Side-chain substitutions in a nanobody directed at an HxlR family regulator

The target is a bacterial transcriptional regulator of the HxlR family.

Target sequence: MKKKNYCDLLGCPVEVTLDLINGRWKGVVLFHLLESGCLRFNEIHRLLPGISQRLLTKQLRELEEAGLVLRTVYAEVPPRVEYRPTEEGESLQAVFDLLLQWGEGRLRRQHLVRSTGHSPDQPRHAKDVRAQGS

Starting nanobody (VHH): QVQLQESGGGLVQPGGSLRLSCAASGLTFSSYDASWYRQAPGKERELVATTNYDGSNPQYADSVKGRFTISRDNAKNTVSLQMNSLKPEDTAVYYCNLRYGNPEIRSEYWGQGTQVTVSS

Backbone model:
């Protein structure tokens, strides 16, 4: 079954967006960075049980290469490594808000209970949360 | 096996410039963050400059910002430190450091150091 090709200039704009966040983990990694504002590798890893360290490294590198995530190695002893969304990464917040809203609606229509136990009405844009520690 | 060789140190007058270079072999260089450290006699070693494994987003100690520039060439497996406007306080042994980008894998290598002396 062939994909419809409505958008043919420089490729379909929807495909551009999907290519930036595709795969099992890349979108979820970016989502957690948008929620927390700034995280270290081990903090991201703990939020995503089941991802291997090597795959998380790969996902973060792809997000960096796409210009959505900024990686900083601070000049300290020992060095501190942190990840945060770029300005372009932050501009995807509205897209993730709509994805979350639609997904929550689908889970409710299918009478499914989310395994995490989080309330569906929790704030999704939590840049200030990092100031509260973790 | 893994080898890091620093070069470019020497004696220079205050206000002068030097360019340090570190050549790496025996590893996948682009998997490592690259840094320059320095240690003056009787002082603790300090991180002077660091750059991501792809050369992006360099960071500097406050004492060298605006004067030093770190760069790397992953095709040649080298990292360099351009040091301008040198001060007597910059006198130290400078060490090249490579640290694996995934902190869960503790893999780190050091060069033997190159002396930089800033003196009238």

The target's site spans helical residues (F41, N42, Q53, T57, L60, R61, E64), strand residues (L70 to V73, Y83) and a loop (Y74 to V77, P79). Numbering is sequential along each chain, without an antibody scheme. Every structure and effect described here is a model's prediction, untested by experiment. Each candidate carries substitutions in the nanobody and is compared with the baseline, the best design so far.

1. The first candidate combines S31W in CDR1 with R99K in CDR3. S31 grazes the target's R61, and R99 rests against its P79. Modeling the pair suggests far poorer binding. No reliable pose emerges, so neither the bulky tryptophan nor the shorter lysine can be singled out.

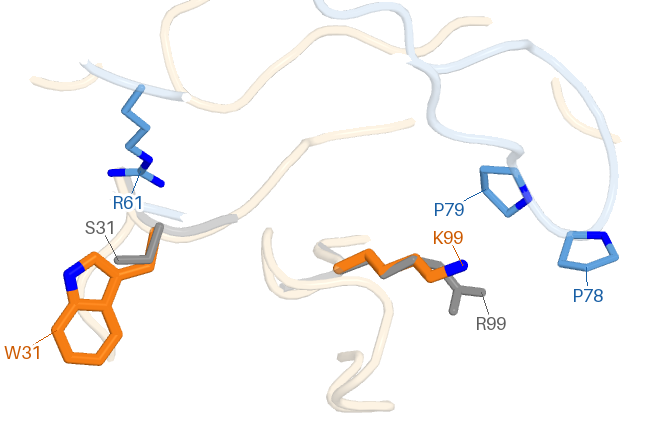
S31W and R99K overlaid on the baseline pose near target R61 and P79, with old side chains gray, new ones orange and target residues blue. Dashes in these pictures mark polar contacts in a single prediction; the text counts only contacts that most of the models share.

2. N52D alters a CDR2 residue that lies against the target's R71 and hydrogen-bonds to both its side chain and its backbone. Relative to the baseline, the predicted association weakens greatly, and the pose becomes uncertain. A carboxylate might seem suited to arginine, but it lacks the amide's hydrogen-bond donor, which the backbone contact probably needs.

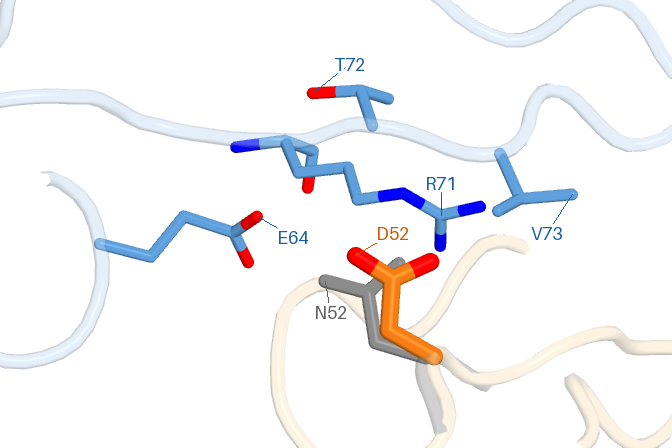
N52D overlaid on the baseline pose beside target E64, R71, T72 and V73.

3. S30W replaces a CDR1 serine whose backbone hydrogen-bonds to the target's R61. The computed consequence for complex formation is a large loss. The model cannot place the nanobody with confidence; perhaps the indole is too large for the loop to keep its shape.

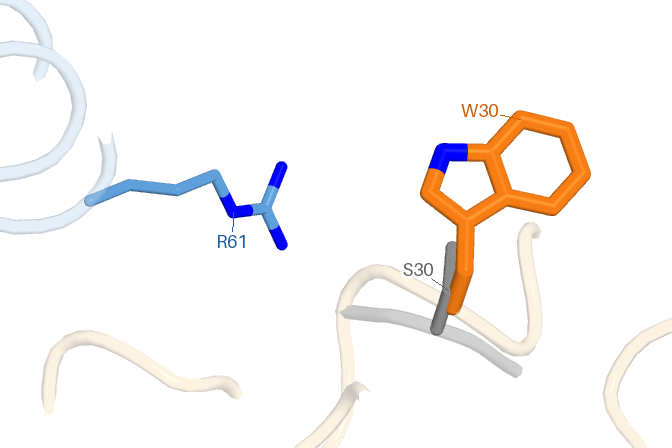
S30W near target R61.

4. S30T makes a smaller change at that same backbone contact with R61. In the model, it appears to leave binding essentially unaffected. The hydrogen bond persists, suggesting room for an extra methyl group but no benefit from it. The baseline keeps serine.

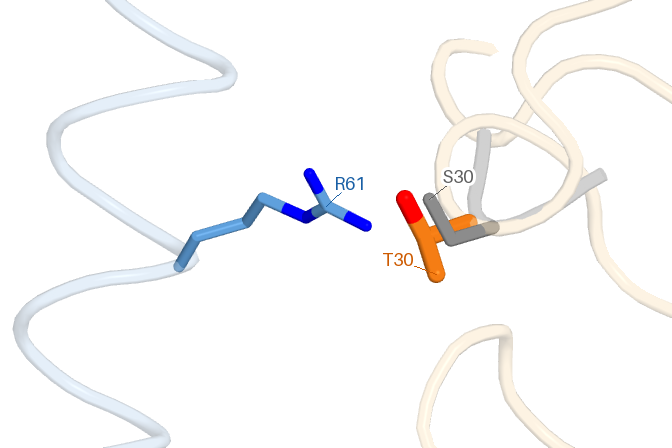
S30T near target R61.

5. Y53K in CDR2 is paired with N102E in CDR3. Y53 packs against the target's R61 and R71 and hydrogen-bonds to E64, while N102 touches F41. Evaluating this candidate suggests much poorer binding, with no dependable pose. Lysine brings positive charge near two arginines and glutamate puts a charge beside an aromatic ring, so either could contribute.

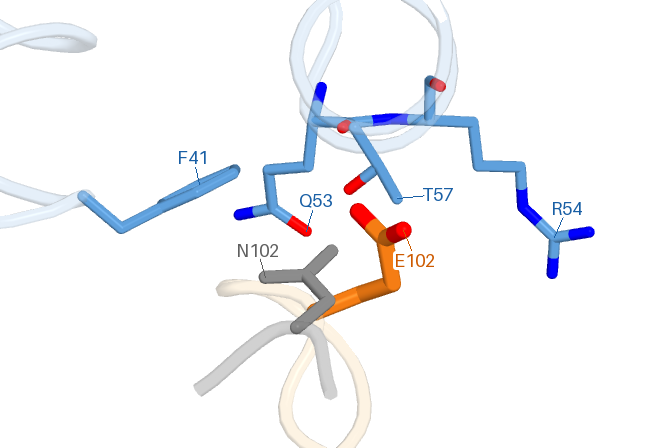
N102E overlaid on the baseline pose near target F41, Q53, R54 and T57.

6. G101Y adds a side chain in CDR3, where glycine offers only a backbone hydrogen bond to the target's R71. Against the baseline, the predicted association strengthens. The tyrosine keeps that bond, packs against T57, R61, E64, R71 and Y83, and hydrogen-bonds to E64 and Y83. The nanobody's Y53 also gains packing against E64. The ring apparently fills vacant space while its hydroxyl finds polar partners. G101Y enters the baseline.

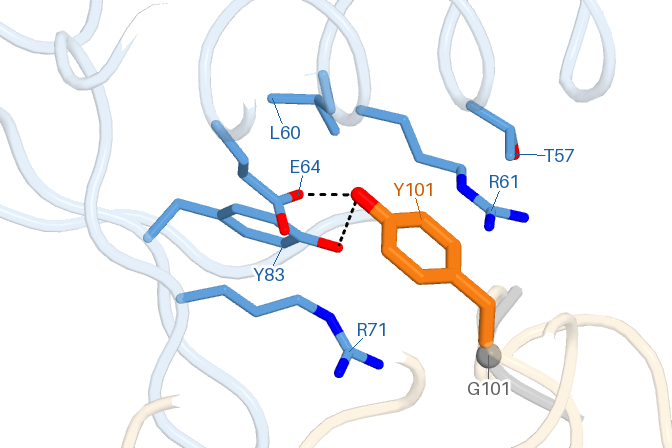
G101Y among target T57, L60, R61, E64, R71 and Y83.

7. N57D and Q59H change the CDR2 residues along the target's strand. N57 touches L70 and hydrogen-bonds to T72 and the R71 backbone; Q59 lies against T72 and V73. The expected result is a large loss of binding, and no convincing pose is found. Removing the amide donor of N57 may matter, although its effect cannot be separated from the histidine's.

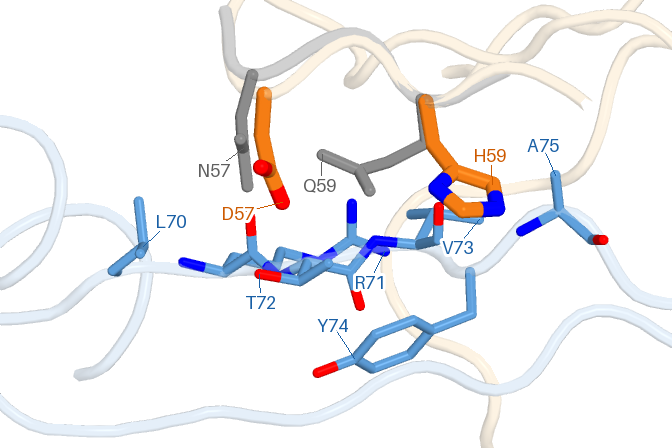
N57D and Q59H overlaid on the baseline pose along target L70 to A75.

8. R99V and E104H both fall in CDR3, where R99 contacts the target's P79 and E104 now contacts F41 and N42. Modeled together, they appear to impair binding severely. The pose is unresolved. Valine may be too short to reach P79, but the histidine could share responsibility.

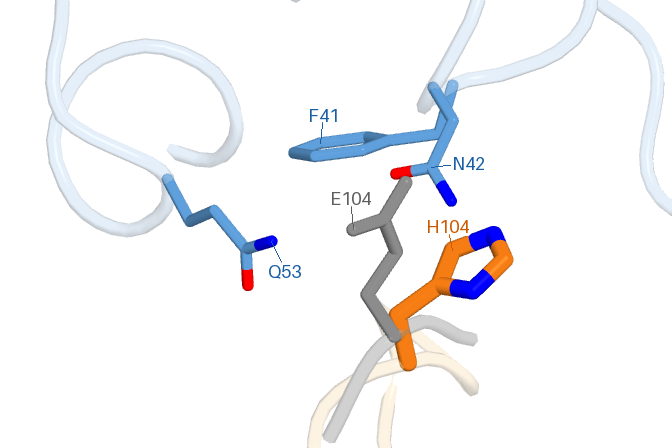
E104H near target F41, N42 and Q53.

9. R99E reverses the charge of the residue resting on the target's P79. The calculation suggests far poorer binding, again without a trustworthy pose. Candidates with lysine, valine and glutamate here all fail, though only this one isolates the position. A single contact with proline hardly explains such sensitivity; arginine may also support the conformation of CDR3.

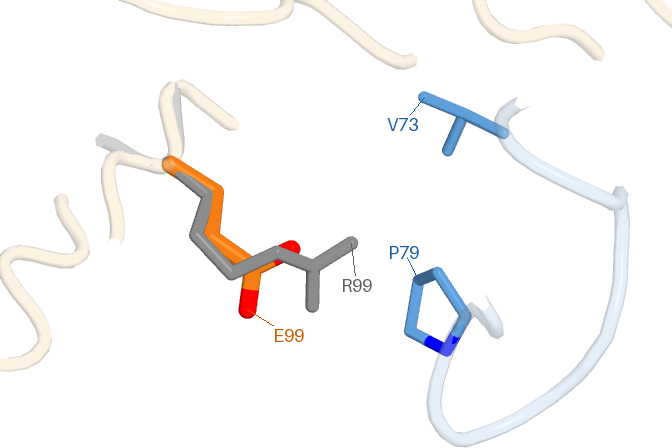
R99E overlaid on the baseline pose near target V73 and P79.

10. N102Y replaces an asparagine that, in this baseline, touches the target's F41 and hydrogen-bonds to Q53. By comparison, the predicted association is much weaker, and the nanobody has no well-defined placement. An aromatic partner for F41 seems plausible, but the position may accommodate only a compact side chain.

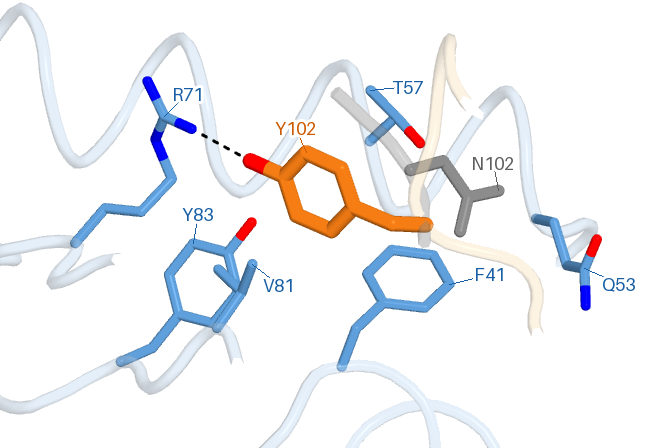
N102Y with target F41, Q53, T57, R71 and Y83.

11. D33N neutralizes the CDR1 aspartate that forms a salt bridge with the target's R71. The computed effect on complex formation is a large loss, leaving the pose in doubt. Since asparagine is nearly the same size as aspartate, the negative charge is probably what matters.

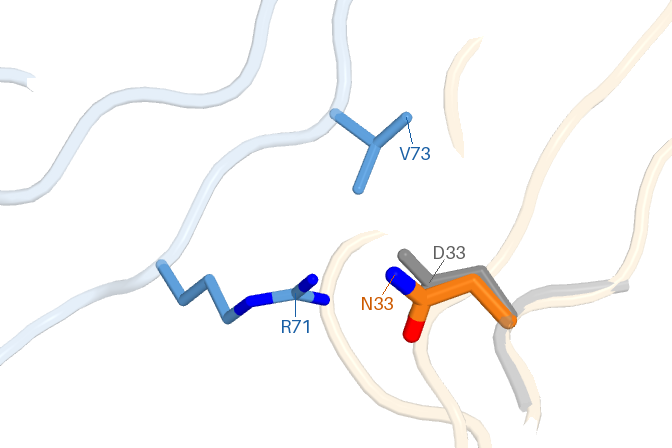
D33N overlaid on the baseline pose beside target R71 and V73.

12. E104L puts a hydrophobic residue in place of the glutamate lying against the target's F41 and N42. As modeled, it appears to enhance binding. Leucine retains both contacts and adds packing against Q53. It likely covers the phenylalanine ring without the cost of partly burying a charge. E104L is carried forward.

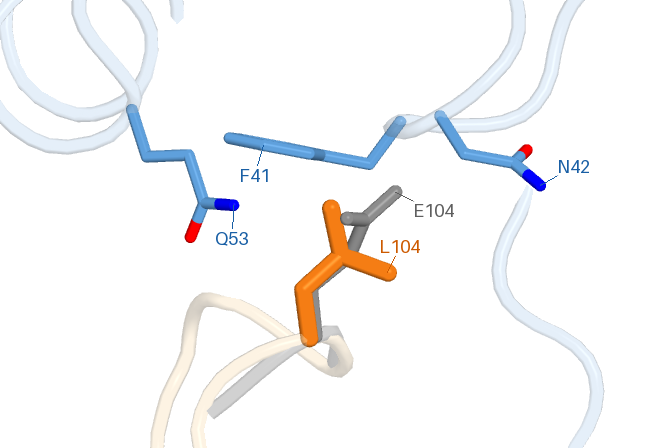
E104L beside target F41, N42 and Q53.

13. T50V in CDR2 accompanies I105Q in CDR3. T50 packs against the target's V73, while I105 only brushes Q53. Assessing the pair suggests better binding. V50 touches A75 as well as V73, and Q105 makes no lasting target contact. Exchanging a hydroxyl for a methyl plausibly suits this nonpolar patch, but neither substitution is tested alone. Both join the baseline.

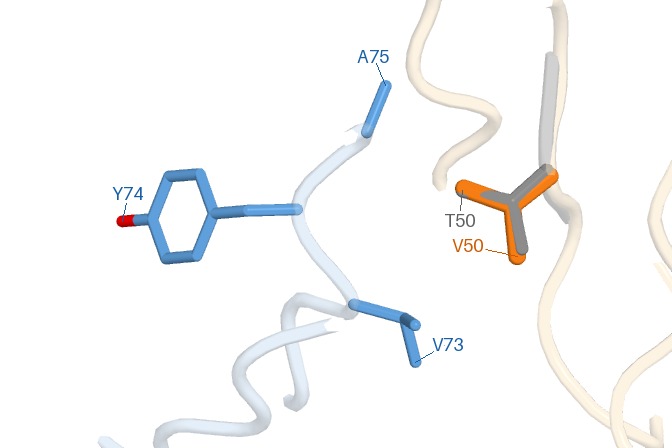
T50V beside target V73, Y74 and A75.

14. S31K is combined with Y101E. S31 makes marginal contact with the target's R61, whereas Y101 is surrounded by T57, R61, E64, R71 and Y83. Relative to the baseline, the predicted association weakens. K31 remains peripheral. E101 keeps the T57 contact and the backbone bond to R71 and forms a salt bridge with R61, while the nanobody's Y53 regains packing against R71. These gains apparently cannot replace the ring's broad packing and hydroxyl bonds, though the lysine may also contribute.

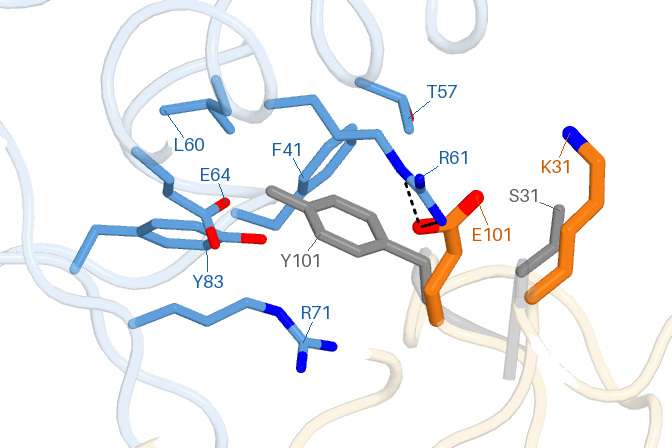
Y101E and S31K near target T57, R61, E64, R71 and Y83.

15. N102Y returns, now in a baseline containing V50, L104 and Q105. N102 still touches the target's F41 and hydrogen-bonds to Q53. The predicted consequence is a large loss of binding. This time a pose is available: Y102 leaves F41, packs against Q53, R54 and T57, and hydrogen-bonds to the backbone of Q53 and R54. Meanwhile S30 loses its bond to R61, and Y101 loses its packing on E64 and its bond to Y83. The larger residue seems to gain local contacts by disturbing others.

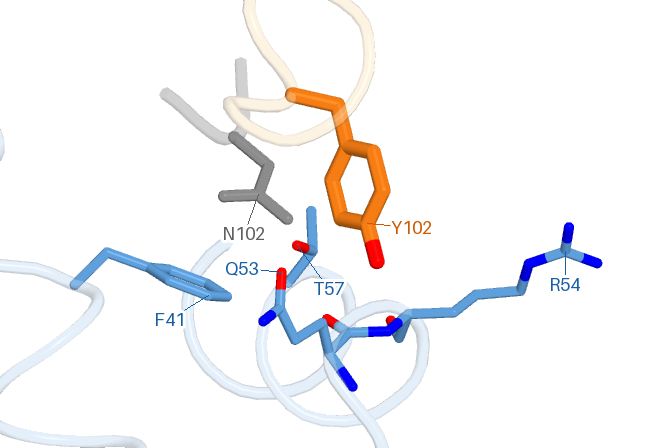
N102Y among target F41, Q53, R54 and T57.

16. N52R replaces the asparagine that hydrogen-bonds to the side chain and backbone of the target's R71. In the model, it appears to impair binding drastically, and no credible pose results. Length and repulsion from R71 are likely factors. With aspartate also failing, this position seems to need a small neutral amide.

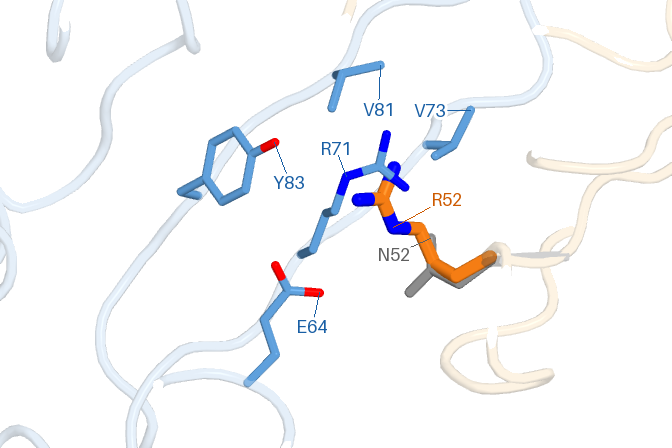
N52R overlaid on the baseline pose near target E64, R71, V73 and Y83.

The best design is candidate 13, carrying T50V, G101Y, E104L and I105Q. Its interface is modeled with confidence, and it is predicted to bind far better than the starting nanobody.

Final sequence: QVQLQESGGGLVQPGGSLRLSCAASGLTFSSYDASWYRQAPGKERELVAVTNYDGSNPQYADSVKGRFTISRDNAKNTVSLQMNSLKPEDTAVYYCNLRYYNPLQRSEYWGQGTQVTVSS

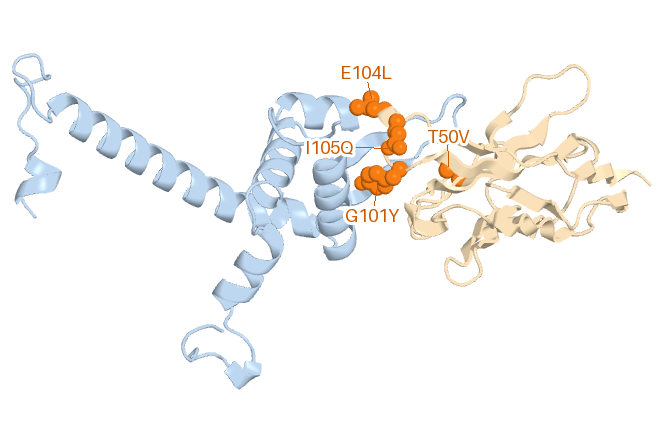
The final complex, with the target pale blue, the nanobody pale orange and the substituted side chains as orange spheres.

For this target, the predictions favor a polar network centered on its R71: a negative charge at nanobody position 33, a neutral amide at 52 and probably another at 57, and a backbone hydrogen bond from 101. They favor tyrosine at 101, filling the space bounded by the target's T57, R61, E64, R71 and Y83, with the nanobody's Y53 alongside. Nonpolar side chains suit the flanks: leucine at 104 against the target's F41 and, less certainly, valine at 50 against its V73 and A75.

The predictions also favor keeping arginine at 99, compact asparagine at 102 and a small residue at 30. The changes to avoid are bulky aromatics at 30 or 102, charge of either sign at 52, loss of the charge at 33, and probably trading the tyrosine at 101 for a salt bridge.